Changing a minibinder against a bacterial cyclase

The target was a cyclase from Pseudomonadota, or possibly one domain of it.

Target sequence: MPQVSKSVLLPYSPAQMYALVEGIESYPEFLPWCAASRVHRRTEAETEATIELAFKGVRQSFTTVNANQAPTEIRLALKDGPFSRLQGQWRFIALGDAGCKVSFELQYDFASRAVAALIGSAFEKITATLLDAFVTRADSVYGSAA

Starting binder, a 71-residue minibinder: MEFRFNPRVRYYYRKLARLARKRNIDDKYLLPFVLRDFRRNYPGDSTEEDANEALVKILKKFIKLLKEEDQ

Computed backbone of the complex, before any changes:
Amino acid sequence: MPQVSKSVLLPYSPAQMYALVEGIESYPEFLPWCAASRVHRRTEAETEATIELAFKGVRQSFTTVNANQAPTEIRLALKDGPFSRLQGQWRFIALGDAGCKVSFELQYDFASRAVAALIGSAFEKITATLLDAFVTRADSVYGSAA
Amino acid sequence: MEFRFNPRVRYYYRKLARLARKRNIDDKYLLPFVLRDFRRNYPGDSTEEDANEALVKILKKFIKLLKEEDQ
Repeated sequence: MPQVSKSVLLPYSPAQMYALVEGIESYPEFLPWCAASRVHRRTEAETEATIELAFKGVRQSFTTVNANQAPTEIRLALKDGPFSRLQGQWRFIALGDAGCKVSFELQYDFASRAVAALIGSAFEKITATLLDAFVTRADSVYGSAA
Repeated sequence: MEFRFNPRVRYYYRKLARLARKRNIDDKYLLPFVLRDFRRNYPGDSTEEDANEALVKILKKFIKLLKEEDQ
């Protein structure tokens, strides 16, 4: 069972939500815990990027290699970071023409008990609120303010 | 718009929410999702009666779509 498993129904297309998640360069603009992002290379099928976390006194970086299947799926695999294991996936499933189901799953273990004690609470909060941040961003980018 | 007090709208919304929960869908954004679809499809003037009828149709649509989704 993944340690994080969240889904929501949103009034945006799979392509719209995929673009937000794939657009890693924009993460510092709307993820309060994301101090910086850097994309090292990108093809249609793959993105390698480093994310810098700065949240509740925690400063850590990790690098993933993401396997992309536009517009339905992005799979995350750890390349480097304070984890012994990290893997996850985003899925974007159309709901007719009304929107999509956005799902996020993540499994991870920290590199040591010391790392878990240092960053575990902050990382748990980050992952628990991650999908909410993307909903807010989607409303800002694609929604009409009403 | 007073869908929370209309018995038919409330019935179908609760049914949709129960189905979403069974499918491990966080229902925090479910009402905004339904209302956004309503505003997109019924953007003109709506009487309370017309709005409630439209909301029931939308809720039935999403119940059907979630039942058809392979999870």

The site spanned the target's strand from S5 to L10, the following loop at P11 and Y12, a neighbouring stretch around L95, A98 and K101, and a helix bearing D132 and V135. The starting binder met it with a loop and its second and third helices. All structures and binding effects here are model predictions, and experiments might show something different. Each mutant was made from, and compared with, the best design so far, called the baseline.

Mutant 1. L30V, in the binder's second helix, left predicted binding about the same. Leucine had only grazed the target's L9, and the shorter valine did likewise, while the binder's F33 added a contact with the target's G99. A smaller hydrophobic side chain seemed adequate here, but the baseline stayed as it was.

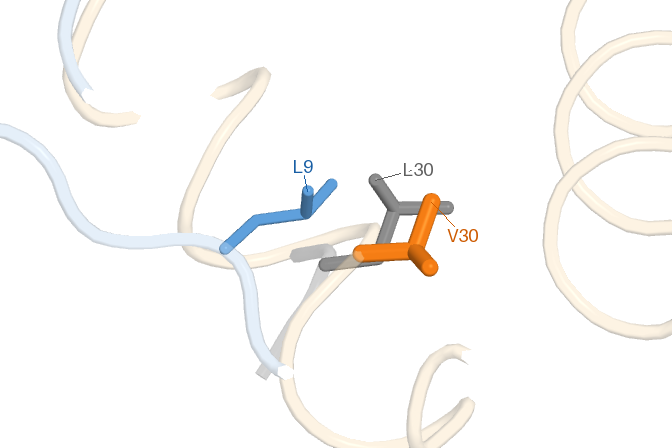
L30V beside the target's L9, with the old side chain gray, the new one orange and target residues blue. These views use one predicted model apiece and draw its polar contacts as dashes; the text counts only contacts that most of the models share.

Mutant 2. L65D and E69L, both in the third helix, gave a far poorer predicted binder. L65 had rested against the target's L95, and E69 had packed and formed a salt bridge with the target's K101. The mutant could not be placed reliably on the target, so its contacts were unknown. Aspartate is short, charged and unfavourable in helices, which may have mattered, but the two changes could not be judged separately. Both were dropped.

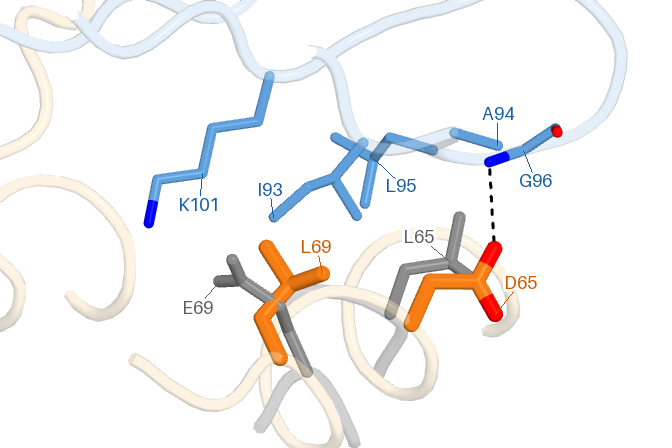
E69L and L65D with the target's I93, A94, L95, G96 and K101.

Mutant 3. Y29L, in the second helix, came out far behind in the prediction. The tyrosine had lain against the target's V8, D132 and V135 and hydrogen-bonded to D132. Leucine kept the two valines but lost D132, and the binder's K28 also lost its salt bridge to that aspartate. Hydrophobic contact alone was apparently not enough where tyrosine had offered both a broad ring and a hydroxyl. Y29 stayed.

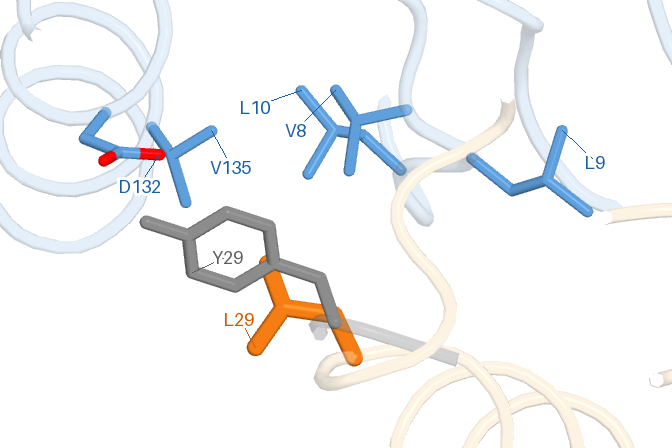
Y29L with the target's V8, L9, L10, D132 and V135.

Mutant 4. R23K in the first helix and R39L in the second were together predicted to be harmless. Neither position had a lasting contact with the target before or after, which probably explained why even the loss of a charge made little difference. Neither change was kept.

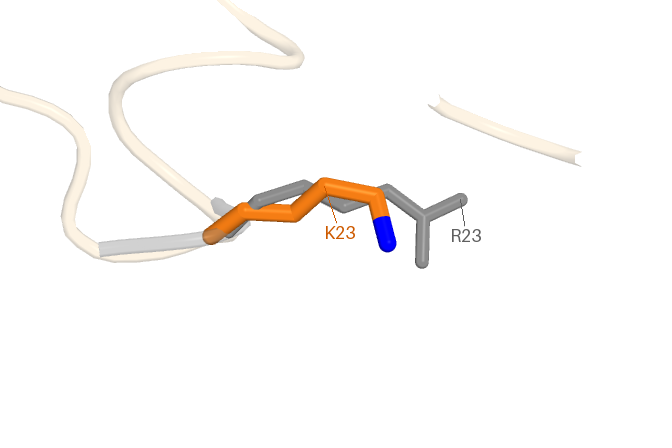
R23K, with no target residue near enough to be drawn.

Mutant 5. E69I was predicted to boost binding. Isoleucine gave up the glutamate's salt bridge with the target's K101 but still packed against that lysine, and it also reached the target's I93 and L95. The binder's F62 gained contact with L95 as well. Covering these nonpolar strand residues was probably worth more than the charge pair. This mutant became the baseline.

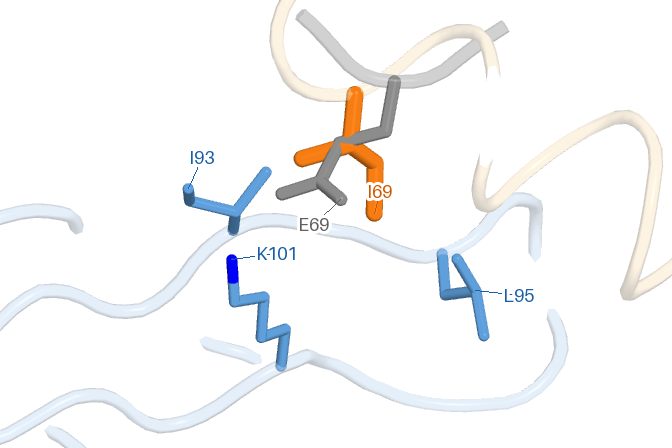
E69I with the target's I93, L95 and K101.

Mutant 6. With F62V, in the third helix, predicted affinity was higher. Phenylalanine had packed against the target's L95 and A98, whereas valine only brushed the target's L9, and the binder's F33 also lost a contact with L95. In exchange, the binder's D37 settled against the target's A98, and its K61 formed a salt bridge with the target's D97. Removing the bulky ring may have let the neighbouring residues sit closer to this part of the target. The change was carried forward.

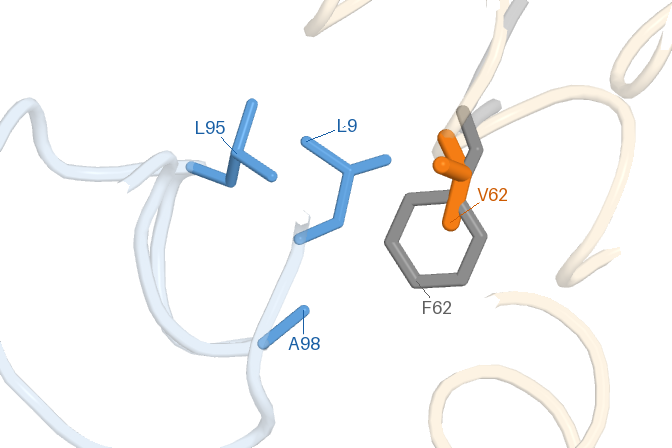
F62V with the target's L9, L95 and A98.

Mutant 7. D37A and N41L, both in the second helix, made a better predicted binder. D37 had held its negative charge near the target's D97. Alanine removed that likely repulsion and kept the contact with the target's A98. N41 had made no consistent contact, while leucine packed against D97. The binder's R36 gained a hydrogen bond to the target's Y12 and a salt bridge with its D139, and the binder's R40 hydrogen-bonded to the D97 backbone. Meanwhile, the binder's L65 lost the target's G96, and I69 drew away from L95 and K101. Charge relief and new packing were both plausible causes, and the pair entered the baseline together.

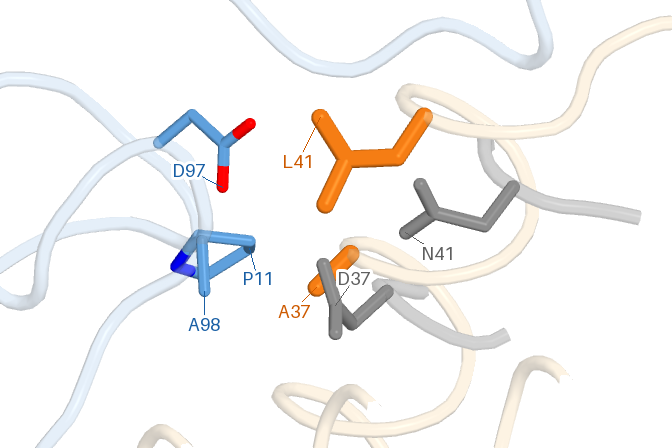
D37A and N41L with the target's P11, D97 and A98.

Mutant 8. L65K made no real difference to predicted binding. Lysine packed against the target's L95 as leucine had, presumably using the hydrocarbon part of its side chain while its charged tip stayed in solvent. The baseline kept L65.

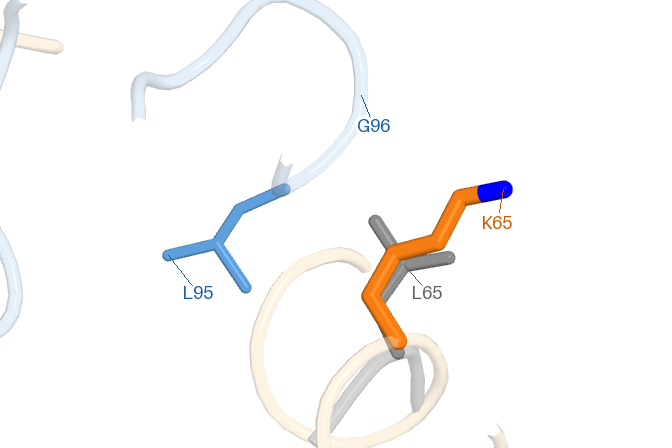
L65K with the target's L95 and G96.

Mutant 9. Y29F and R40Y together were predicted to diminish binding sharply. Phenylalanine packed against the target's V8, D132 and V135 but had no hydroxyl to hydrogen-bond with D132. R40 had hydrogen-bonded to the backbone of the target's D97 and A98, whereas tyrosine made only glancing contact with D97. Either loss could have been responsible, although the result fitted the suggestion from Y29L that the link to D132 mattered. Both changes were discarded.

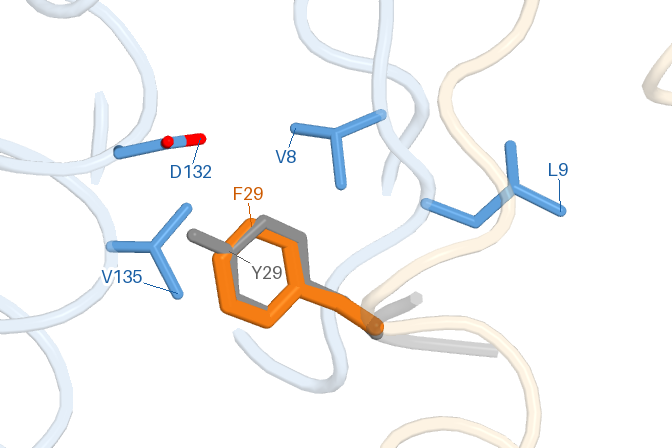
Y29F with the target's V8, L9, D132 and V135.

Mutant 10. F33M in the second helix and L66M in the third came out behind in the prediction. Methionine at 33 kept the target's L9, L10 and P11 but lost A98. Methionine at 66 touched the target's L9 and L95 just as leucine had, and the binder's Y29 gained contact with the target's L10. Flexible methionines may have filled this hydrophobic patch less snugly, though the cost could not be assigned to either one. The baseline stood.

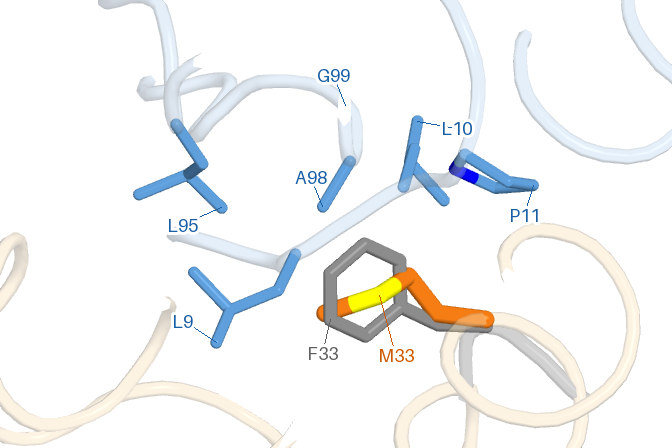
F33M with the target's L9, L10, P11, L95, A98 and G99.

Mutant 11. Predicted affinity was essentially unchanged by K15R. This first-helix position made no sustained contact with the target as either residue, and the swap preserved its positive charge. It was not adopted.

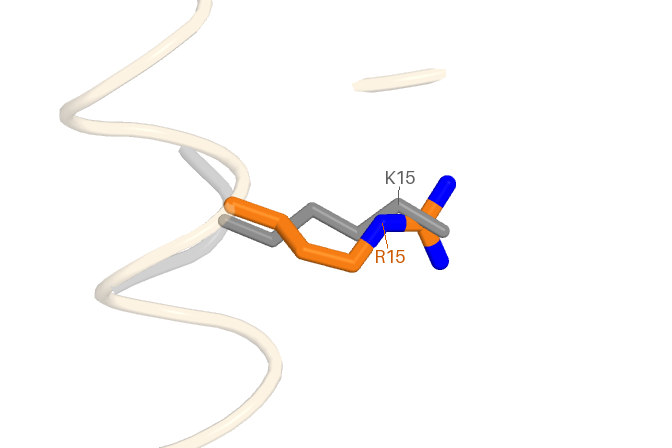
K15R, with no target residue within drawing range.

Mutant 12. L35K, in the second helix, was predicted to be harmless. Neither side chain engaged the target. The binder's adjacent R36 lost its salt bridge with the target's D139, suggesting that this pairing contributed little. L35 remained in the baseline.

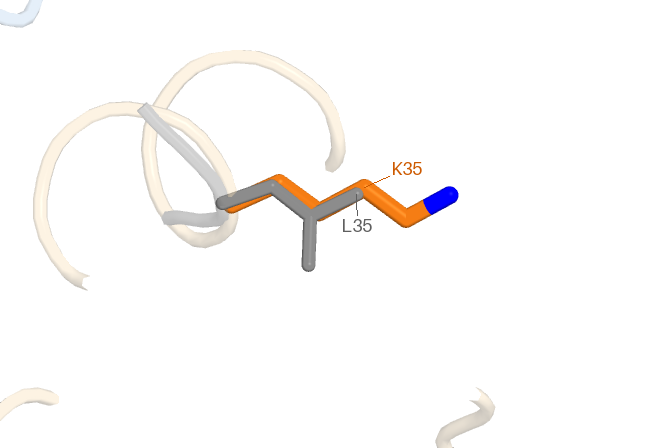
L35K, with no target residue close enough to show.

Mutant 13. I25F, in the binder's loop, combined with R39L to give a much poorer predicted binder. Isoleucine had nestled against the target's S7, V8, L9 and K101, and phenylalanine kept all but V8. R39 had only skimmed the target's A146, and leucine lost that contact. Since R39L had been tolerated in mutant 4, on an earlier baseline, I25F was the likelier cause. Its ring may have fitted poorly beside the binder's D26, whose backbone hydrogen-bonded to that of the target's S7. Neither change was retained.

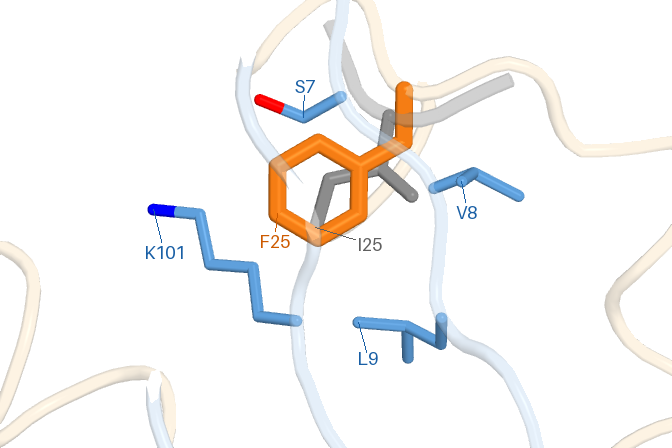
I25F with the target's S7, V8, L9 and K101.

Mutant 14. P7K, in the binder's first helix, came out level in the prediction. Neither residue made regular contact with the target, and replacing the rigid proline brought no evident benefit. The baseline was unchanged.

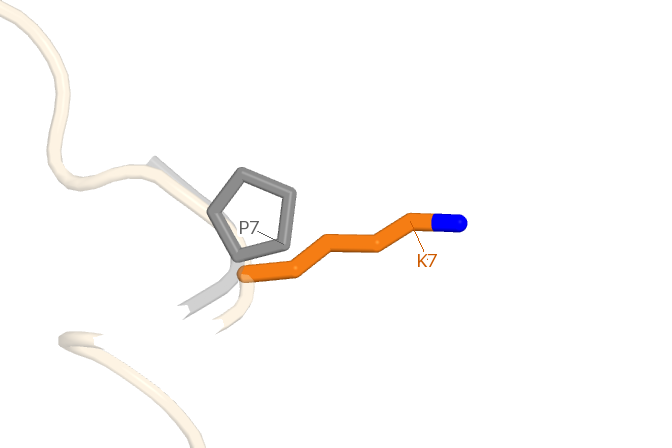
P7K, with no target residue nearby to draw.

Mutant 15. L30E with L65Y was predicted to be very harmful. L30 had packed against the target's L9 in this baseline, whereas glutamate hardly reached it. Tyrosine at 65 kept the target's L95 and added G96. Placing a charge beside the hydrophobic L9 was a plausible cause, but a cost from the bulky tyrosine could not be excluded. Both changes were set aside.

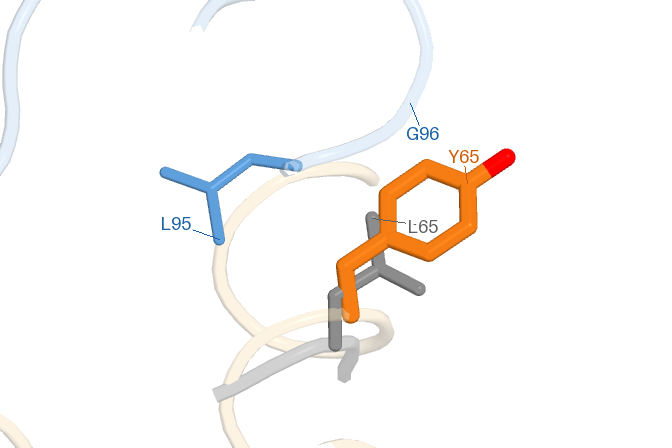
L65Y with the target's L95 and G96.

Mutant 16. L65E left predicted affinity about where it was. Glutamate packed against the target's L95 and G96. With lysine also tolerated, this position seemed to accept either charge on a long side chain, so negative charge alone was an unlikely explanation for mutant 2. The change was not kept.

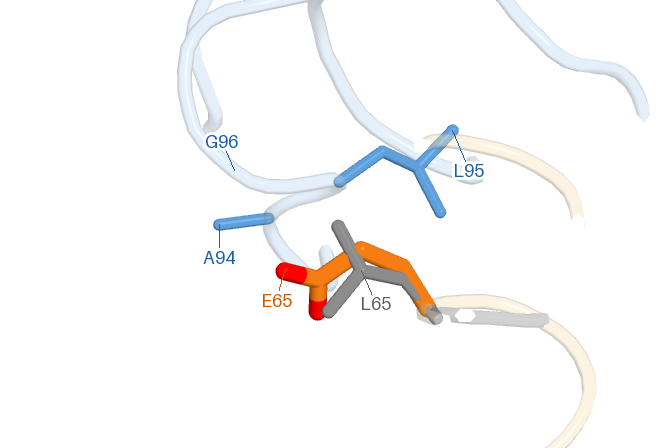
L65E with the target's A94, L95 and G96.

The best design was mutant 7, carrying D37A, N41L, F62V and E69I. It was a far better predicted binder than the start, and its interface was modelled with confidence.

Final sequence: MEFRFNPRVRYYYRKLARLARKRNIDDKYLLPFVLRAFRRLYPGDSTEEDANEALVKILKKVIKLLKEIDQ

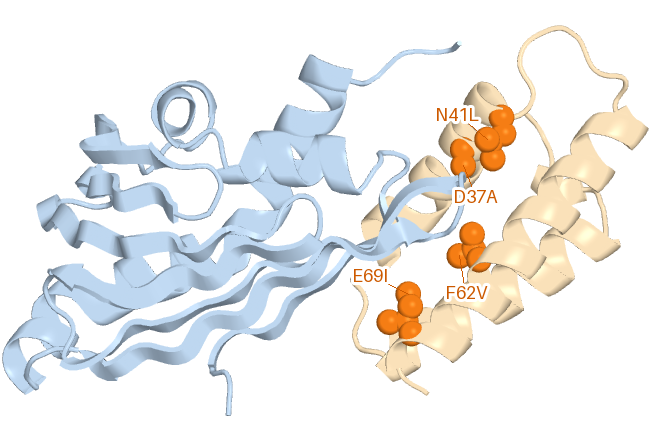
The whole final complex, with the target pale blue, the binder pale orange and side chains that differ from the start as orange spheres.

Overall, the predictions favored a hydrophobic cover over the target's V8 to P11 and L95, supplied by the binder's I25, L30, F33 and L66. Tyrosine was preferred at binder position 29, where it could both pack on the target's V8 and V135 and hydrogen-bond to D132. The binder's D26 backbone paired with the target's S7, and its K28 with D132, though neither was changed in any mutant.

Around the target's D97 and A98, the predictions favored a small neutral residue at binder position 37 together with leucine at 41, and valine over phenylalanine at 62, with R40 and K61 providing polar contacts. Near the target's I93, isoleucine at 69 was preferred to glutamate. Position 65 accepted leucine, lysine or glutamate, and the changes at 7, 15, 23 and 35 mattered little.

The clearest change to avoid was leucine at 29. The predictions also argued, from paired changes only, against an acid at 30 or 37, a ring at 25, phenylalanine at 29 with tyrosine at 40, methionines at 33 and 66, and aspartate at 65 with leucine at 69.